Editing a minibinder against a cyclophilin-like protein

The target is a cyclophilin-like domain-containing protein from Paracoccaceae.

Target sequence: MASRSPGWNRSAMPITSADPATLSRRGFLIGLTWAASYAFTAPAMARETPMRMTCRFAGQAFTVRLNDSPAARDLFALLPLDLRIEDYAHNEKIAYLPRKLTEEGAGPFGDEAAGHVCTYAPWGNLVFFHAPYRYSRGLIRLGRIEGGIAPLPLRGTYPLGLTRIG

Starting binder sequence: SDEEREKYYEYLRMDYANLVEAYERFVAALEAAGGDLEDEAVEEAGAQFEYARNQFLTILASYIEFERRQ

In silico complex, binder last:
């Protein structure tokens, strides 16, 4: 004889004076109207000039377009920086920062790709991915490299200069 | 080619060495914490072990695909 959970025989109990179907329809439509109005006004703020920095090492330079995350703003406020860039794994170069960046808003992200720039919170560094990678807990994406990444696979340790653009 | 294969071996050795080092640090942290998996140092070392593992798995997958194409 099989035992049964008590929840299998739940009786339907309508909510009395505030019919859920009626209230849901009215609340749903009002919510959609507010969301649509707010969405129309938000784009103006999203058009702010993106933060960008020039990265120089090994006699070459490239630009990183920083995203609008708290960590990216935290990095931008630290610039300019003179660091050292070195290899860690087959797919990345790293440079240790003078302090850790904020982890505000950290969380998993998708669409990992060569050219992403991150901080790895446990080490307090910048990570320049120059080949495919997989998200790991502790990574926070700061932006992406604009254009080619050809200098980054060059093995070695170099002085690294980081400066704001504009 | 044999040159390409040697490059994959170099990458595999490098990422595997990182993985072994991260594993050893994780074990040491766990021993220092008396086996407490919720200890902050253990959690941090575990995250670093995960990180090294993911980079090794990435190059391993690339190498397997390379050999399939031969």

Every complex described here is a computed model, and every outcome is a prediction from those models rather than a measurement.

The first candidate is Ala47Thr + Tyr51Phe. In the starting binder, our initial reference, Ala47 makes a backbone hydrogen bond to target Tyr120, while Tyr51 lies among target Tyr88, Tyr120, Ser136 and Leu139 and hydrogen-bonds to Glu92. Predicted binding is greatly reduced, and the binder cannot be placed reliably. Losing the hydroxyl that reaches Glu92 may be responsible, but so may the branched threonine.

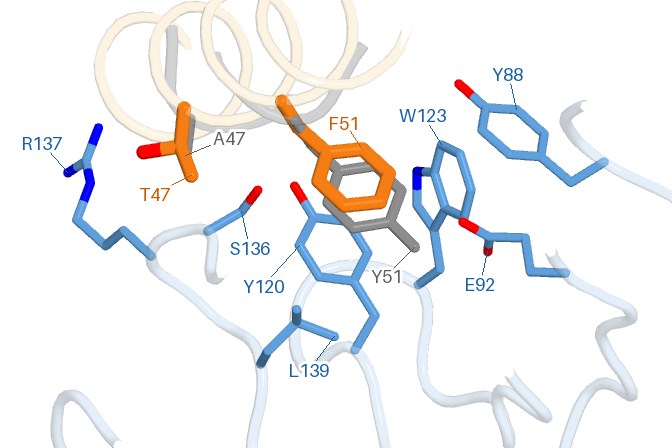
Ala47Thr + Tyr51Phe laid onto the reference pose near target Glu92 and Tyr120, with old side chains gray, new ones orange and target residues blue. Dashes in these pictures mark polar contacts in a single prediction; the description keeps to bonds found in a majority of the models.

Next is Met14Glu + Gln48Ile. Binder Met14 touches target Ala89, His90 and Arg155, and binder Gln48 rests against target Tyr120 and Trp123. The pair is predicted to improve binding and becomes the reference. Glu14 keeps Ala89 and forms a salt bridge with Arg155, Ile48 adds target Pro122, and in the shifted pose binder Gln55 gains a hydrogen bond to target Glu92. Charge pairing and a better match to a hydrophobic patch could both contribute.

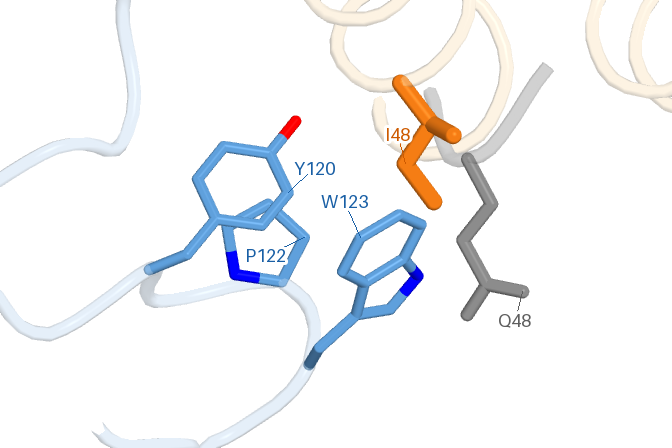
Gln48Ile beside target Tyr120, Pro122 and Trp123.

Tyr51Arg replaces the binder ring that bonds to target Glu92 and now counts Trp123 among its aromatic neighbors. This candidate is inferior by the score. Arginine makes a salt bridge with Glu92 but gives up target Trp123 and Leu139, which suggests that the charge pair does not repay the lost ring packing.

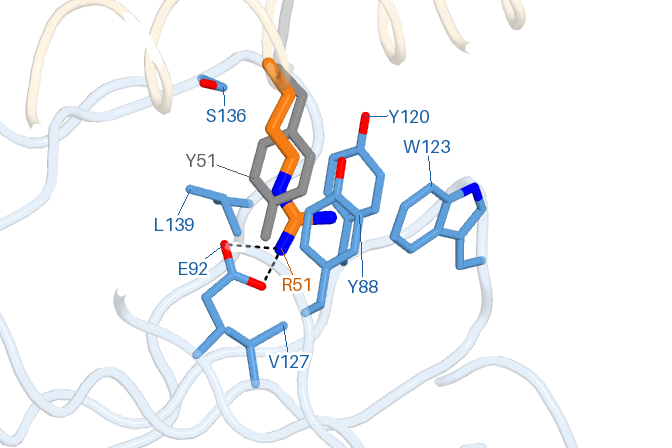
Tyr51Arg among target Tyr88, Glu92, Tyr120, Trp123 and Leu139.

Arg69Glu reverses a charge at the end of the binder's second helix, where the arginine has no lasting contact with the target. Predicted binding is essentially unchanged, and the edit is not kept. The pose shifts, but glutamate finds no partner either.

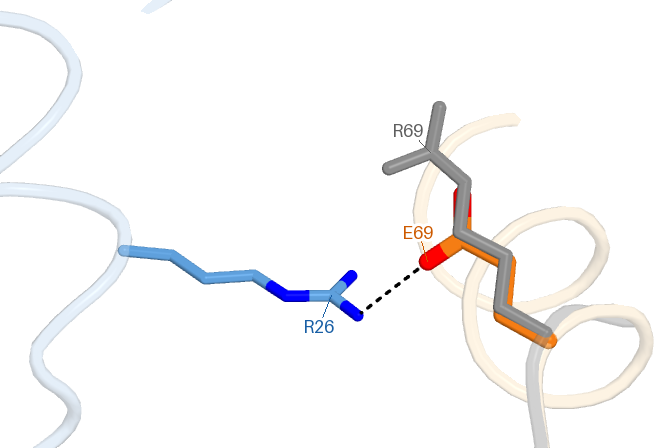
Arg69Glu with target Arg26, the old binder laid onto the new pose.

Thr58Tyr enlarges a binder residue that sits against target His90. The edit is predicted to impair binding. Tyrosine leaves His90 for target Pro132 and Arg134, and binder Gln55 loses target Ala89 as the pose moves. The ring is probably too large to sit where threonine does.

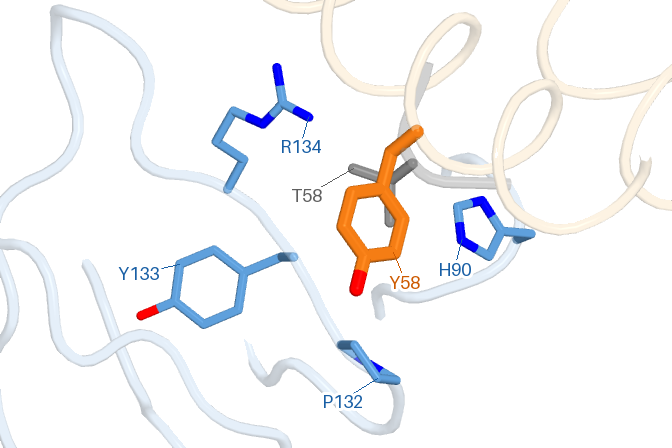
Thr58Tyr with target His90, Pro132, Tyr133 and Arg134.

Ala47Asp puts an acid where the binder's alanine touches target Arg137 and bonds through its backbone to target Tyr120. Predicted binding stays about level, so the reference stands. Asp47 keeps the backbone bond and forms a salt bridge with Arg137, but binder Glu50 loses its own bridge to that arginine. One charge pair seems simply to replace another.

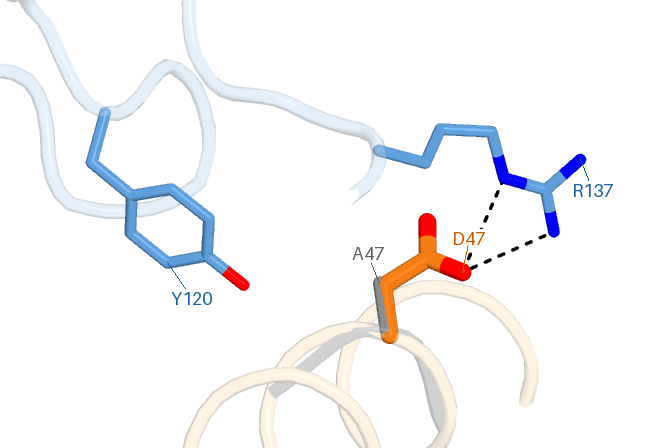
Ala47Asp beside target Tyr120 and Arg137.

Tyr51Gln + Gln55Phe changes both binder residues that hydrogen-bond to target Glu92; Gln55 also bonds to target Asn91 and touches Ala89. By the score the candidate is far inferior. The binder adopts a different pose, with Phe55 against target Tyr120, Ser136 and Leu139, and Gln51 over by target Asn91, Tyr133 and Arg134. The new ring appears to claim the tyrosine's vacated site at the expense of the original arrangement.

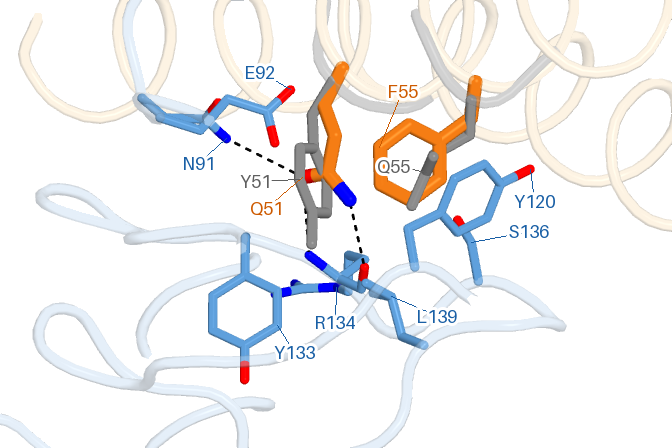
Tyr51Gln + Gln55Phe near target Asn91, Glu92, Tyr120 and Arg134, the old binder laid onto the new pose.

Ile48Ser shortens the binder side chain covering target Tyr120, Pro122 and Trp123. Predicted binding is reduced. Serine retains only Trp123, to which it hydrogen-bonds. The pose shifts, binder Glu44 loses Pro122, and binder Gln55 loses target Ala89 and Glu92. A polar bond is apparently a poor substitute for nonpolar coverage here.

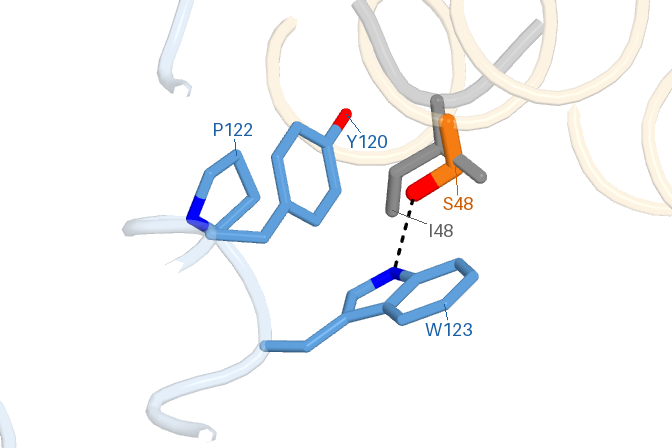
Ile48Ser with target Tyr120, Pro122 and Trp123.

Tyr51Arg + Thr58Val alters the binder tyrosine at target Glu92 and the threonine at target His90. The candidate is about even with the reference by the score and is not carried forward. Arg51 again bridges to Glu92, while Val58 holds His90 and adds target Tyr133 and Arg134. Since Tyr51Arg alone is unfavorable, valine probably compensates through this extra packing, although it is untested alongside Tyr51.

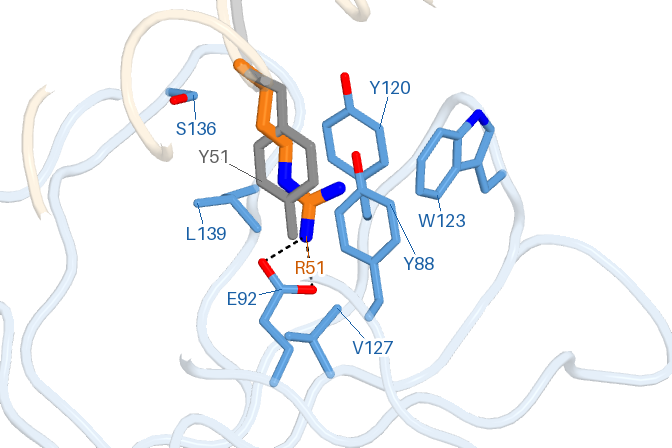
Tyr51Arg with target Tyr88, Glu92, Tyr120 and Ser136.

In Asp15Met + Leu57Val, the binder's original aspartate touches target Ala89 and hydrogen-bonds to both backbone and side chain of target His90, whereas the leucine has no regular partner. Together the edits are predicted to impair binding. Met15 keeps only Ala89, and Val57 just grazes target Arg134. Binder Glu14 also loses target Ala89 and Arg155, and binder Asn18 loses target Tyr88. This looks like the first helix losing an anchor, though the edits are not separated.

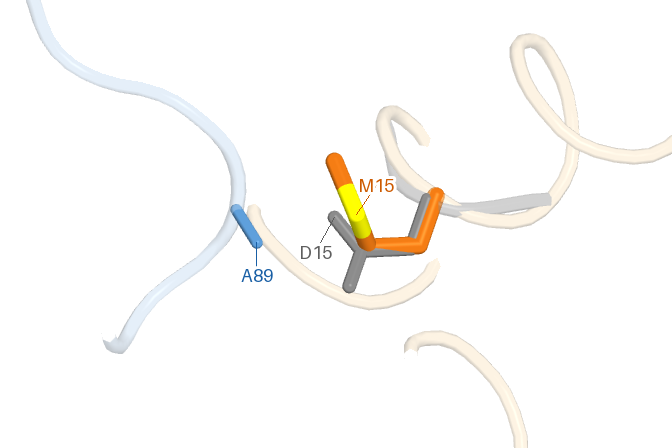
Asp15Met near target Ala89, the old binder laid onto the new pose.

Ile59Gln makes a polar residue of another binder side chain lying against target His90. The result is inferior by the score. Glutamine stays on His90 and even adds a hydrogen bond, so the contacts do not explain the drop; the cost of stripping water from an amide is one possibility.

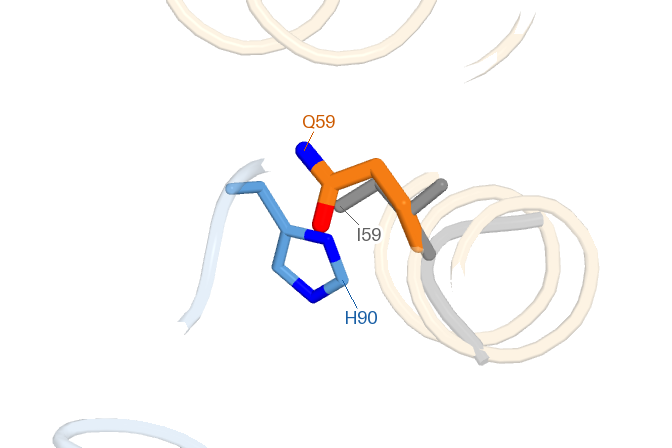
Ile59Gln beside target His90.

Tyr51Arg + Leu57Glu replaces the binder ring among the target aromatics and the unengaged leucine. Predicted binding is reduced. Both new residues form salt bridges, Arg51 with target Glu92 and Glu57 with target Arg134. The added bridge, perhaps too exposed to be worth much, does not seem to offset losing the tyrosine.

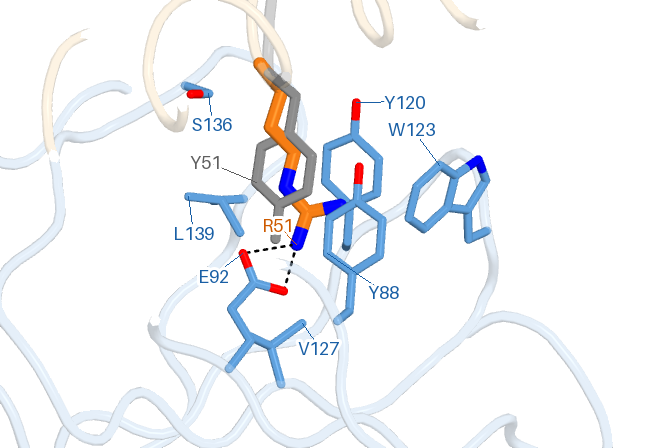
Tyr51Arg near target Glu92, Tyr120, Trp123 and Ser136.

Ala47Leu extends the small binder residue next to target Tyr120 and Arg137. This candidate is superior by the score and becomes the reference. With a shift in pose, leucine preserves the backbone bond to Tyr120 and the contact with Arg137, and also reaches target Pro122. It likely helps by adding nonpolar packing without competing with binder Glu50 for the arginine, as aspartate appears to do.

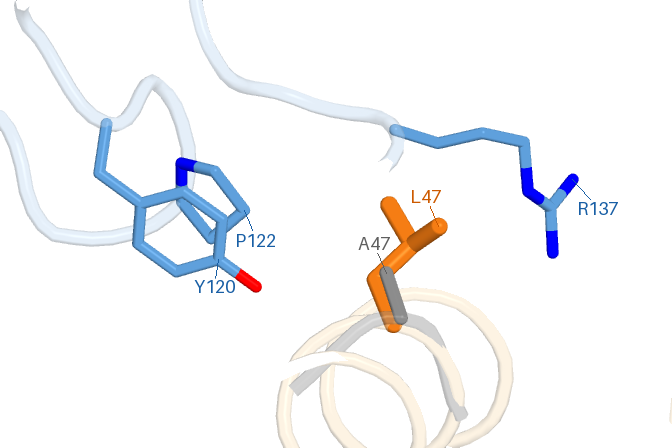
Ala47Leu with target Tyr120, Pro122 and Arg137.

Lys7Val changes a residue on the binder's first helix that makes no persistent target contact. Predicted binding is much the same, and lysine stays. The pose moves, but valine is equally uninvolved, which would account for the indifference.

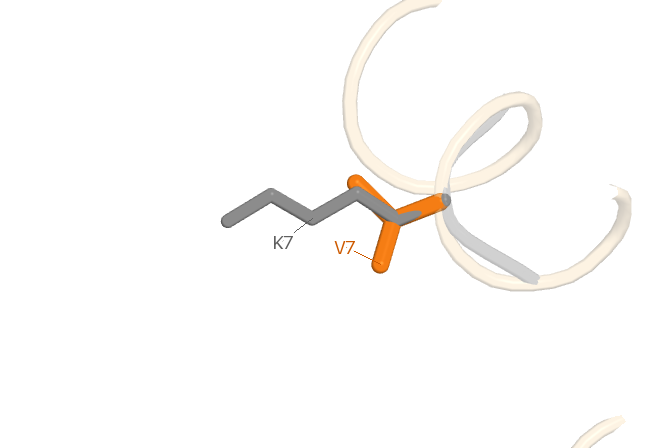
Lys7Val, the old binder laid onto the new pose, with no target residue near enough to draw.

Glu10Ala removes a charge one turn along that helix, also without a settled partner. Again predicted binding is effectively unchanged, and the reference holds. Alanine picks up nothing, and the shifted pose drops a hydrogen bond from binder Thr58 to target Arg134, suggesting that this bond matters little.

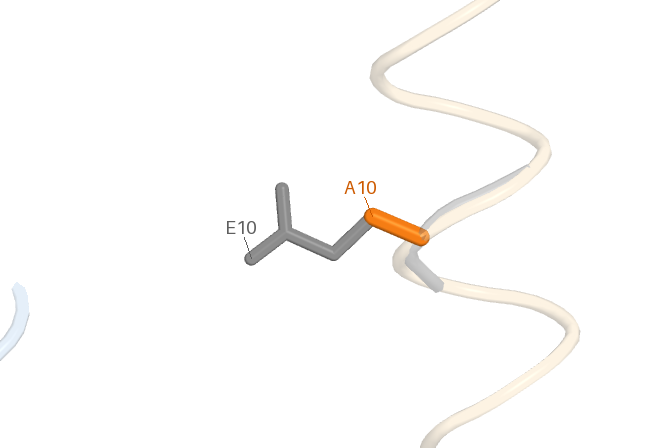
Glu10Ala, the old binder laid onto the new pose, with no target residue in drawing range.

Asp15His + Leu57Gln replaces the binder aspartate bonded to target His90 and the leucine that now brushes target Arg134. The combination is predicted to impair binding. His15 bonds to the His90 side chain but no longer to its backbone, which binder Glu14 takes up, and Gln57 bonds to Arg134. Despite other new contacts in the shifted pose, binder Tyr51 loses target Tyr88 and Trp123. That lost packing may outweigh the gains, but neither edit can be blamed alone.

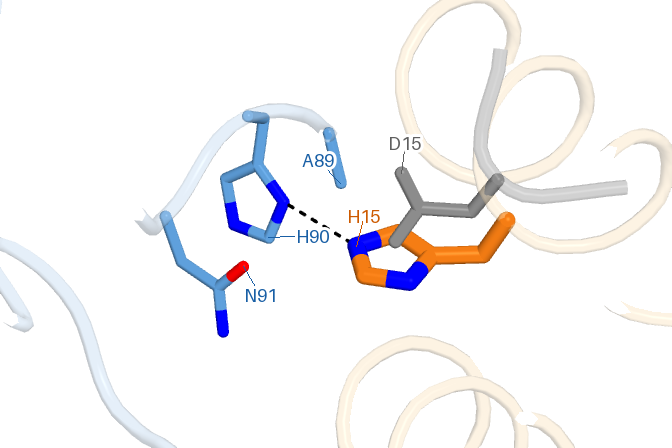
Asp15His with target Ala89, His90 and Asn91.

Ile48Asp + Ala52Tyr changes the binder isoleucine on target Tyr120, Pro122 and Trp123, along with an alanine that only just reaches target Tyr88. Predicted binding is sharply reduced, and no dependable pose emerges. A charge on the hydrophobic patch, crowding near Tyr88, or both could be the cause.

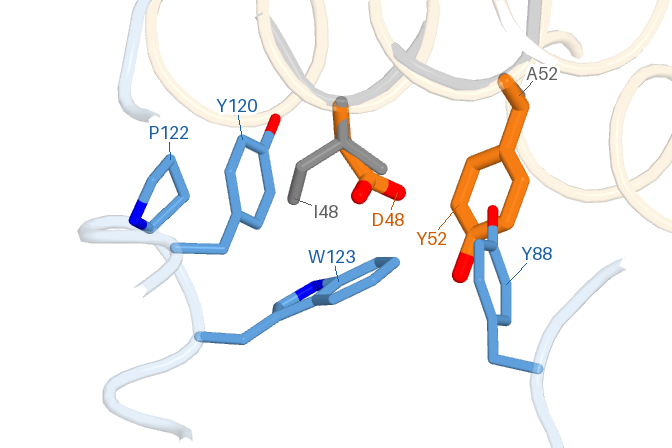
Ile48Asp + Ala52Tyr laid onto the reference pose near target Tyr88, Tyr120, Pro122 and Trp123.

Ile48Phe puts an aromatic ring in place of the same isoleucine on that patch. By the score it is inferior. Phenylalanine keeps target Trp123 but trades Tyr120 and Pro122 for Tyr88, and binder Tyr51 loses Trp123 as the pose shifts. Shape thus seems to matter here as well as hydrophobicity.

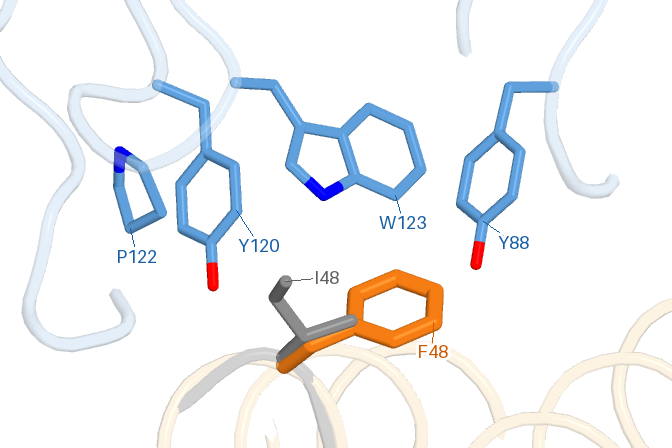
Ile48Phe among target Tyr88, Tyr120, Pro122 and Trp123.

The best design overall carries Met14Glu + Ala47Leu + Gln48Ile. It is far superior to the start by the score, and its interface is modeled with confidence.

Final binder sequence: SDEEREKYYEYLREDYANLVEAYERFVAALEAAGGDLEDEAVEEAGLIFEYARNQFLTILASYIEFERRQ

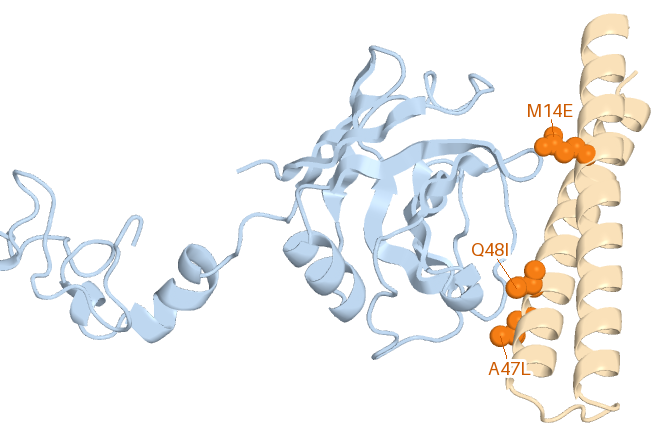
The whole final complex, with the target pale blue, the binder pale orange and side chains that differ from the start as orange spheres.

The predictions favor a binder built around Tyr51, its ring among target Tyr88, Tyr120, Trp123 and Leu139 and its hydroxyl on target Glu92, with binder Gln55 bonding to target Asn91 and Glu92. Beside it they favor aliphatic side chains, binder Leu47 and Ile48, over the patch around target Pro122. Target His90 is best served by binder Asp15 for hydrogen bonds, a nonpolar Ile59, and a compact residue at 58, threonine or possibly valine. Binder Glu14 and Glu50 pair with target Arg155 and Arg137, although neither bridge is tested in isolation.

The predictions argue against replacing binder Tyr51, placing a small polar or an aromatic residue at 48, a large ring at 58 or an amide at 59, and, on evidence from paired edits only, replacing Asp15. Edits at binder positions 7, 10 and 69 make little difference. A new salt bridge or hydrogen bond generally does not improve predicted binding when it costs well-fitted packing.